The target is a winged helix-turn-helix domain-containing protein from Vibrio.

Target sequence: MNIVKKNEINKMNTDSLWQLYPLAREQLVNNKTLKAKKLKSTECKALEVLIFNQGKVVSKQELLEQVWGDRVVSDNSVTQCIAQLRVALNDNGKEQKFIKTLPSKGYMLFEGVADLTYSEVENTKKNTPSHTEKKL

Starting binder: SELEILREFFAGHPFGPVTDETIDYIYDYMLELVSEGYSLEEAVQIMVELIADELQDEYGIEIDDEVYEQIERIVSEVLRRLKRRRQ

The predicted pose of the binder on its target:
């Protein structure tokens, strides 16, 4: 009896706010509301790298290498990507609740902000992908 | 011009250390966000976060409430102007 109860408690008590599904259309899902946002491929890969290293600083160079591989891109690509990830996570550069900038060193995702799963089926409320506004 | 508005903003304290190259980059990215169809609110949020990160990371400028508000106001003004030009 206790085994099923403990498993349910563990699932109900997850600390993570977000779930990243790289294989389910690169979606970021809010674990409370089950609403999804579609990430660009580079944003999804960058968040994946940050989740793997949560609680540790990841340098701009490491992000460049891991996200863009051998492509020649500037450090500006990393900064743009982090800015878009902050917006996607409902974070901001003043409070830095989820992604912290460590000047001259890199970026860190705090522990417990997001989890990663390679499931090809996301857990959503059947909402359409994120309604991120694209009108300017 | 909107680039001149940005240059005048960054000439003021505490943004004086910010180079013309960085300002040009900020302007170019604003143009990119407008062309990609982000809403004004989303584009403002992205640009504020990018500028705050650049100032802190590259120039050591402290981002307190007043500095953040200044950035938000100028970003909103410039993006609103750029968006009107597309229409």
């Amino acid at each position: 009896m206790n085994i099923v109860k403990k498993n349910e408690i563990n699932k109900m008590n997850t600390d993570s706010l977000w779930q990243l599904y790289p294989l389910a259309r690169e979606q970021l899902v809010n674990n409370k509301t089950l609403k999804a946002k579609k990430l660009k491929s580079t944003e999804c890969k960058a968040l994946e790298v940050l989740i793997f290293n949560q609680g540790k600083v990841v340098s701009k160079q490491e992000l460049l290498e891991q996200v863009w591989g051998d492509r020649v891109v500037s450090d500006n690509s990393v900064t743009q990507c982090i800015a878009q990830l902050r917006v996607a996570l409902n974070d901001n550069g003043k409070e830095q609740k989820f992604i912290k900038t460590l000047p001259s060193k890199g970026y860190m995702l705090f522990e417990g902000v997001a989890d990663l799963t390679y499931s090809e089926v996301e857990n959503t409320k059947k909402n359409t992908p994120s309604h991120t506004e694209k009108k300017l | 011009s909107e680039l001149e508005i940005l240059r005048e903003f960054f000439a003021g304290h505490p943004f004086g250390p910010v180079t013309d190259e960085t300002i040009d980059y900020i302007y170019d990215y604003m143009l990119e966000l407008v062309s990609e169809g982000y809403s004004l609110e989303e584009a403002v949020q992205i640009m504020v976060e990018l500028i705050a990160d650049e100032l802190q990371d590259e120039y050591g400028i402290e981002i307190d409430d007043e500095v953040y508000e200044q950035i938000e106001r100028i970003v909103s003004e410039v993006l609103r102007r750029l968006k009107r030009r597309r229409q």

Every structure here was predicted, and every verdict on binding was computed from those structures rather than measured.

The first round combined H13T and L33Q, and scoring suggested far better binding. The binder's loop residue 13 made no consistent contact before or after. On helix 2, L33 had only grazed the target's Q84, whereas Q33 hydrogen-bonded to it, and the binder's Y29 gave up its own bond to that residue. An amide suits a polar partner better than leucine does, so L33Q was the likelier contributor, though it was not tested alone. This variant became the baseline.

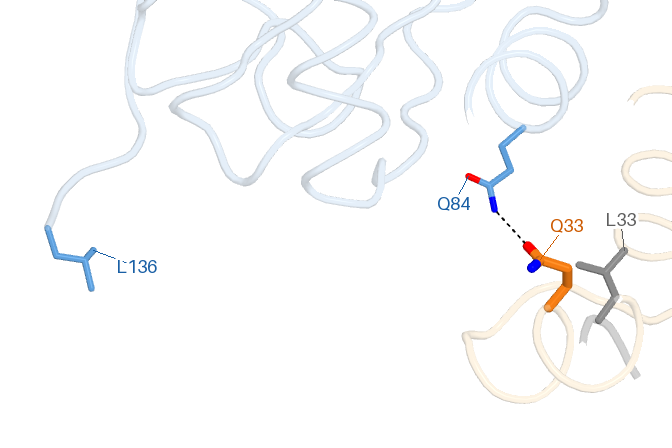
L33Q beside the target's Q84, with the old side chain in gray, the new one in orange and target residues in blue. Only one of the repeated predictions is pictured each time, with dashes for its possible hydrogen bonds; the text follows the consensus of the predictions, so the two can differ.

With E36D and Y38Q, affinity in silico fell below the baseline. On helix 2, E36 had rested against the target's K40, while Y38, in the following loop, had touched K40 and hydrogen-bonded to E43. Neither smaller replacement kept a lasting contact, and the binder's Q33 lost its bond to Q84. Shorter reach may have contributed, and both mutations were dropped.

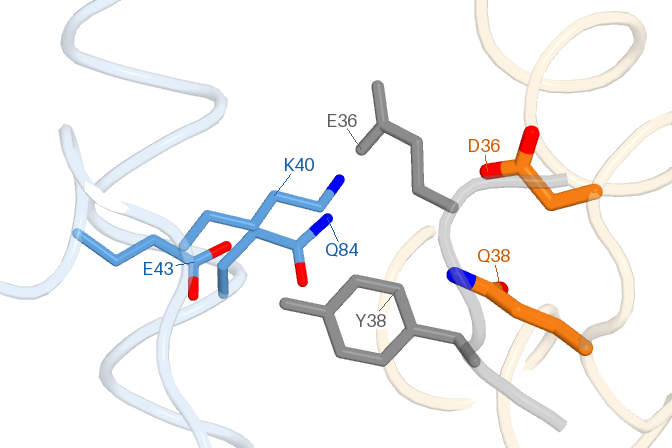
Y38Q and E36D near the target's K40, E43 and Q84.

The next variant carried E36Y and D64N, and its predicted hold was looser than the baseline's. Y36 still lay against the target's K40, and loop residue 64 still only brushed K94. The binder's Y25 lost a hydrogen bond to N76, but the contacts offered no clear explanation. The pair was set aside.

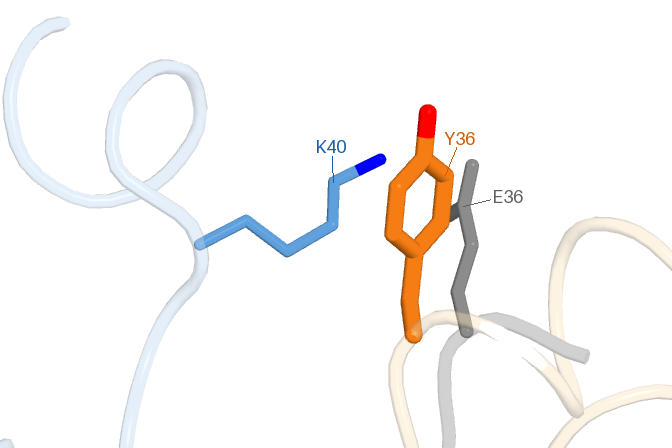
E36Y next to the target's K40.

I46V and D53S, both on helix 3, left the binder far weaker in the prediction. D53 had formed a salt bridge with the target's R86, hydrogen-bonded to T101 and Y107, and pressed against T79 and Y107. Serine, short and uncharged, kept only glancing contacts. V46 retained the target's V87 but lost Q84, and the binder shifted position. Losing the aspartate's network was a plausible cause, although the valine could have shared the blame.

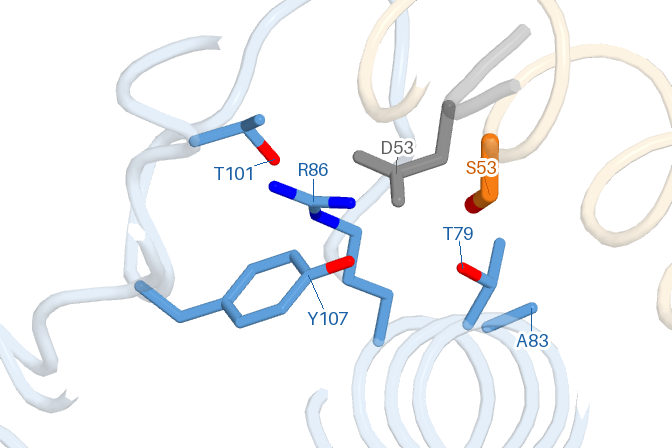
D53S among the target's T79, A83, R86, T101 and Y107.

Scoring E36R with Y38E suggested essentially unchanged binding, so the baseline stood. R36 brought a positive charge close to the target's K40, E38 made no persistent contact, and Q33 again lost its bond to Q84. Elsewhere, the binder's Y25 gained contacts with N76 and Q80. The tie suggested a forgiving edge of the interface, and showed that lost contacts alone could not explain the second round's decline.

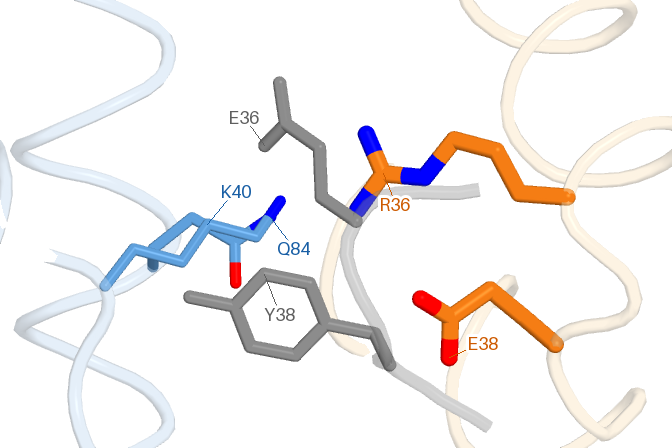
E36R and Y38E near the target's K40 and Q84, with the old binder laid onto the new pose.

Y29F, Q56H and D64T came next, and affinity in silico improved over the baseline. On helix 2, F29 leaned on the target's Q80 as the tyrosine had. On helix 3, H56 preserved the hydrogen bond to Q96 and the packing against T101 and P103, while T64 remained at the fringe of K94. The binder's Y38 gained contact with Q84, and D57 with T101. A subtly better fit was possible, but no single mutation could be credited. All three entered the baseline.

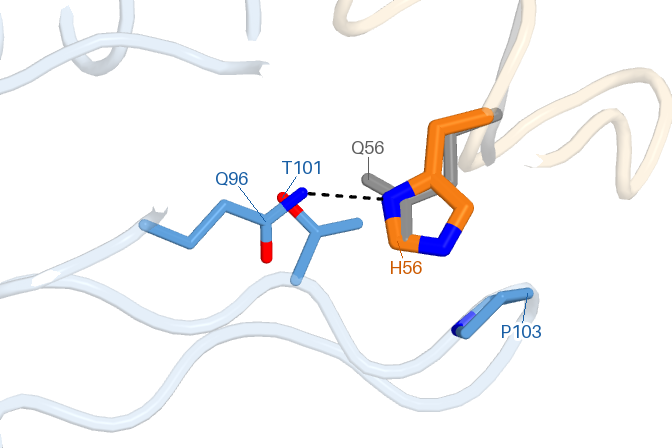
Q56H beside the target's Q96, T101 and P103.

Judged against this baseline, a variant with I46L and Y68S had a far looser predicted hold, and it could not be placed reliably on the target. I46 had nestled against the target's Q84 and V87, and Y68, on helix 4, against N92 and K94. Leucine branches differently from isoleucine, and serine removes a broad aromatic surface. Either change might have undermined the fit, and neither was kept.

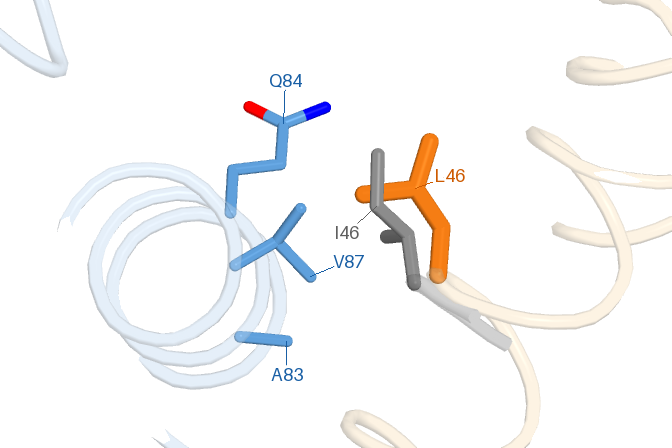
I46L near the target's A83, Q84 and V87.

Y38N, I46H and L50Q together made for a far weaker predicted binder, again without a trustworthy binding arrangement. The original residues had covered the target's K40, E43, T79, Q80, Q84 and V87, with L50 on helix 3 supplying the contacts to T79 and Q80. Exchanging so much nonpolar surface for polar groups at once may have been too costly, but the individual effects could not be separated.

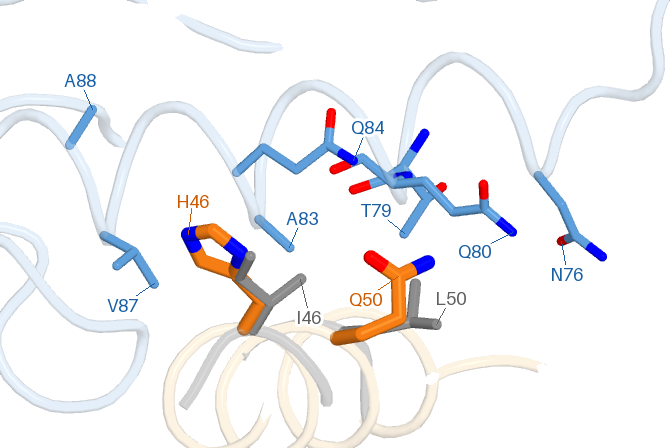
I46H and L50Q near the target's T79, Q80, Q84 and V87, with the variant laid onto the earlier design's pose.

Scoring E49D with L50E suggested far poorer binding. On helix 3, E49 had stretched along the target's A83 and N92 and hydrogen-bonded to the backbone of G93. The shorter D49 kept that bond but lost A83 and N92. E50 found a hydrogen bond to N76 and stayed against T79, but left Q80. Reduced packing and a negative charge at position 50 were both possible costs, and the baseline was retained.

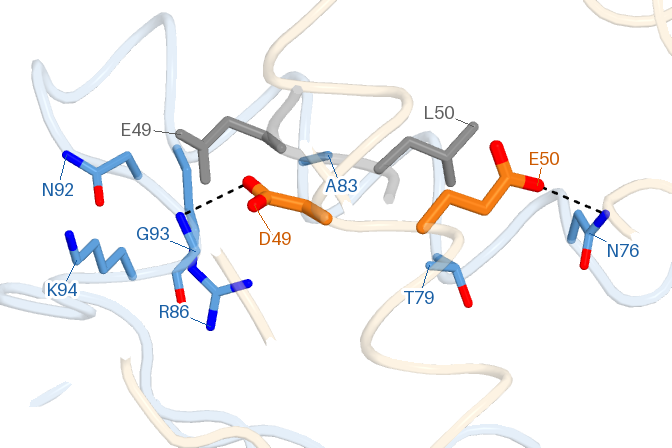
E49D and L50E among the target's N76, T79, A83, N92 and G93.

For E49S with Y68L, affinity in silico declined sharply, and no dependable complex emerged. Serine was presumably too short to span the glutamate's path from the target's A83 to G93, and leucine lacked the flat ring that Y68 had laid against N92 and K94. Both mutations affected contacts with the same target loop, so either could have been responsible.

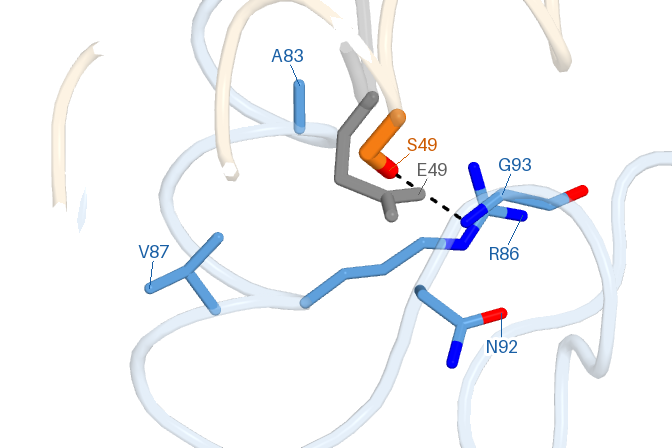
E49S near the target's A83, N92 and G93.

With E49L and I63L, the modelled hold was far looser than the baseline's. L49 touched the target's A83, R86 and G93, but its side chain could not hydrogen-bond to the backbone. The binder's loop residue I63 had sat against G93 and K94, whereas L63 merely skimmed Q96, and H56 lost its bond to Q96. Taken with the aspartate and serine variants, this suggested that position 49 needed both length and a polar tip, although it was never changed alone.

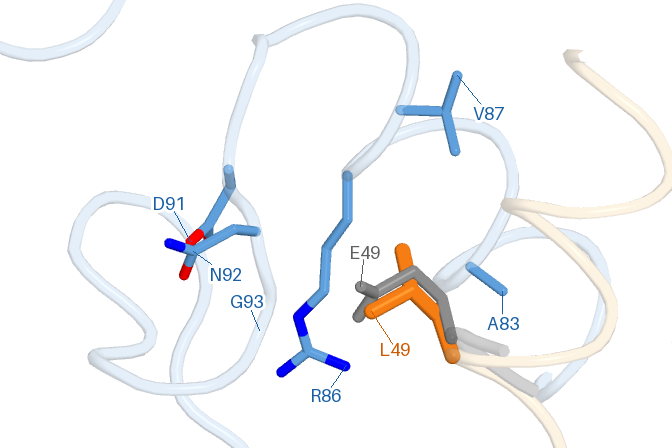
E49L among the target's A83, R86, N92 and G93.

Q45E and D57E, both on helix 3, left an about equally good binder in the prediction and were not adopted. E45 touched the target's V87 as glutamine had. E57 kept the salt bridge to K60 and the contact with T101, and traded a hydrogen bond to the S104 backbone for packing against K60 and Y107. Preserving the charge pair may have mattered more than the acid's exact length.

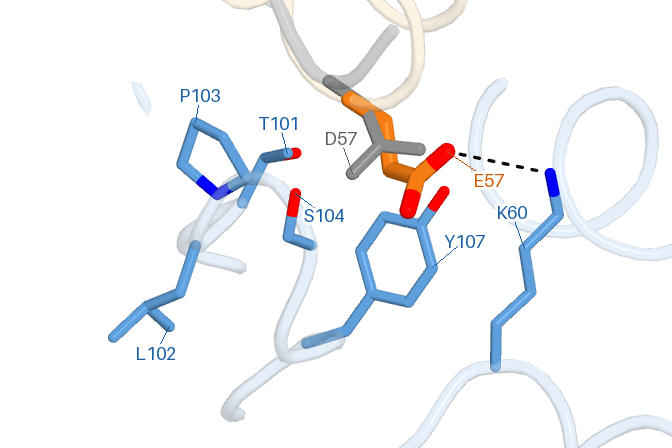
D57E beside the target's K60, T101, S104 and Y107.

Scoring H56N with E58P suggested little change in binding, and the baseline stayed. N56 maintained the hydrogen bond to the target's Q96 and the contact with T101, while the binder's D57 moved from T101 to P103, which residue 56 had released. Proline at position 58, on helix 3, abolished a salt bridge to K60. That bridge appeared dispensable, perhaps because D57 also paired with the lysine.

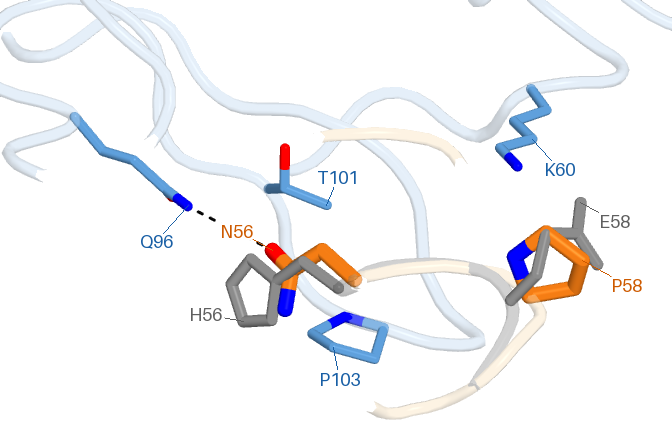
H56N and E58P near the target's K60, Q96, T101 and P103.

The variant with Y38W and L50K was on par with the baseline in silico and did not replace it. W38 kept the target's Q84 but exchanged K40 and E43 for K37, which also formed a salt bridge with the binder's E42. K50 hydrogen-bonded to N76 and lay along Q80. Lysine's long hydrocarbon stem may have stood in for leucine, so position 50 did not seem to demand a wholly nonpolar residue.

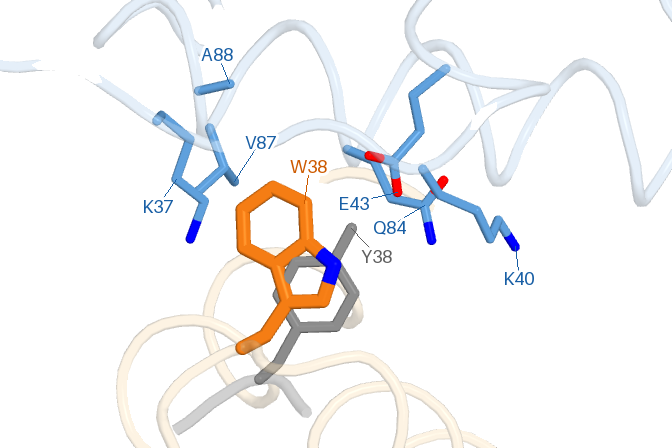
Y38W near the target's K37, K40, E43 and Q84.

F29H with I46Q gave a predicted hold neither firmer nor looser, and the pair was not carried forward. H29 replaced packing against the target's Q80 with a hydrogen bond, and the binder's Q33 also bonded to Q80. Q46 preserved the contacts with Q84 and V87. Its flexible chain may have fitted in a way that valine, leucine and histidine did not, though their accompanying mutations could equally have explained the earlier losses.

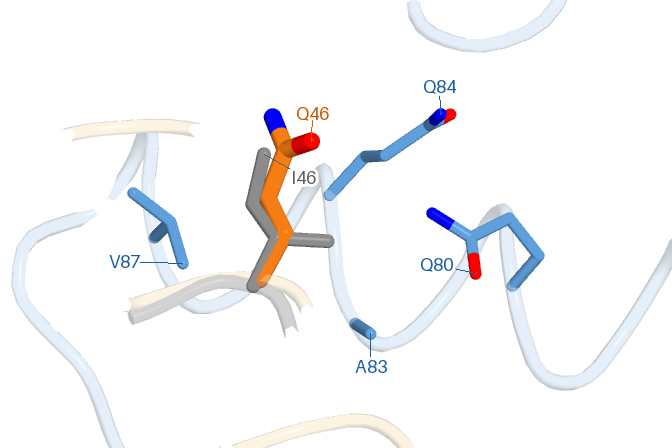
I46Q among the target's Q80, A83, Q84 and V87.

Y38Q, D53Q and D65V left the binder far weaker by prediction, with no credible placement on the target. Besides removing the ring at position 38, they took away the charges that had paired D53 with the target's R86 and D65, on helix 4, with K94. As with serine earlier, a neutral residue at position 53 accompanied a large loss, which implicated the aspartate without isolating it.

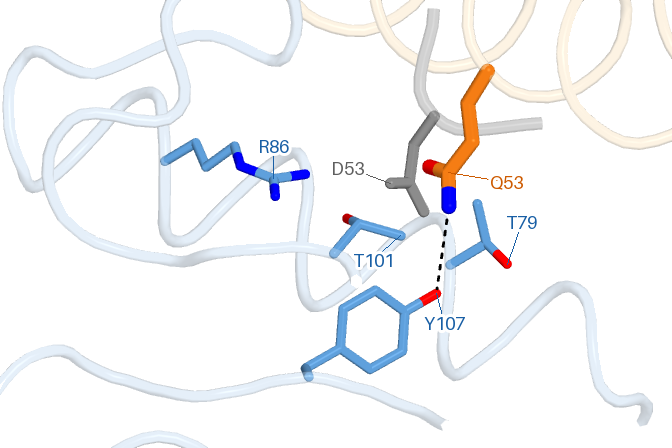
D53Q near the target's T79, R86, T101 and Y107.

Scoring L3E with L50F suggested better binding, and both were kept. Position 3, on helix 1, had no regular contact with the target in either form. F50 retained T79 and Q80 and extended to N76, while the binder's E36 gained a hydrogen bond to Q84. The broader ring probably covered this patch more fully than leucine, although an indirect effect of L3E could not be excluded.

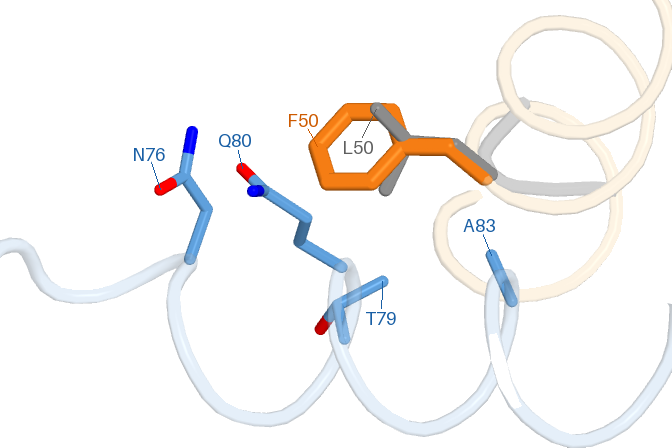
L50F against the target's N76, T79, Q80 and A83.

This variant was the best overall, carrying L3E, H13T, Y29F, L33Q, L50F, Q56H and D64T. Its interface was modelled with confidence, and it was predicted to bind far better than the starting design.

Final binder: SEEEILREFFAGTPFGPVTDETIDYIYDFMLEQVSEGYSLEEAVQIMVEFIADELHDEYGIEITDEVYEQIERIVSEVLRRLKRRRQ

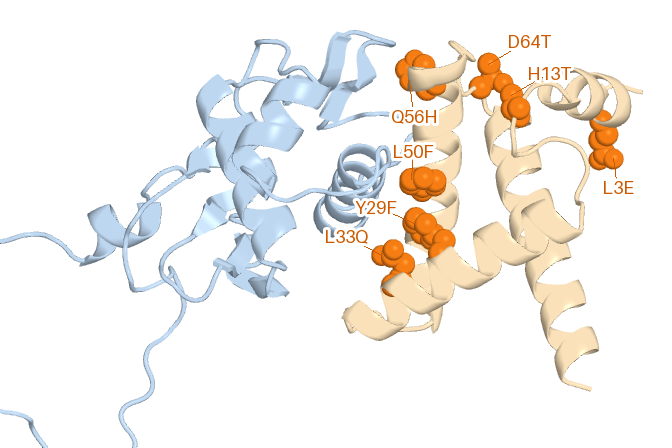
The final complex, with the target in pale blue, the binder in pale orange and the side chains that differ from the start as orange spheres.

The predictions favored an interface built around the binder's helix 3. They favored aspartate at 53 for the target's R86, T101 and Y107, and glutamate at 49 to reach past A83 to the G93 backbone. They also favored an aromatic ring at 50 over N76, T79 and Q80, and isoleucine or glutamine at 46 against Q84 and V87. Support came from glutamine at 33 for Q84, a hydrogen-bonding residue at 56 for Q96, an acid at 57 for K60, and I63, D65 and Y68 around K94. Positions 29, 38, 45 and 58 tolerated some substitutions.

The changes to avoid were shortening residue 49 or making it nonpolar, neutralizing residue 53, putting an acid at 50, and disturbing the residues around the target's N92 to K94 loop. Because mutations always came in groups, each of these preferences remained an inference.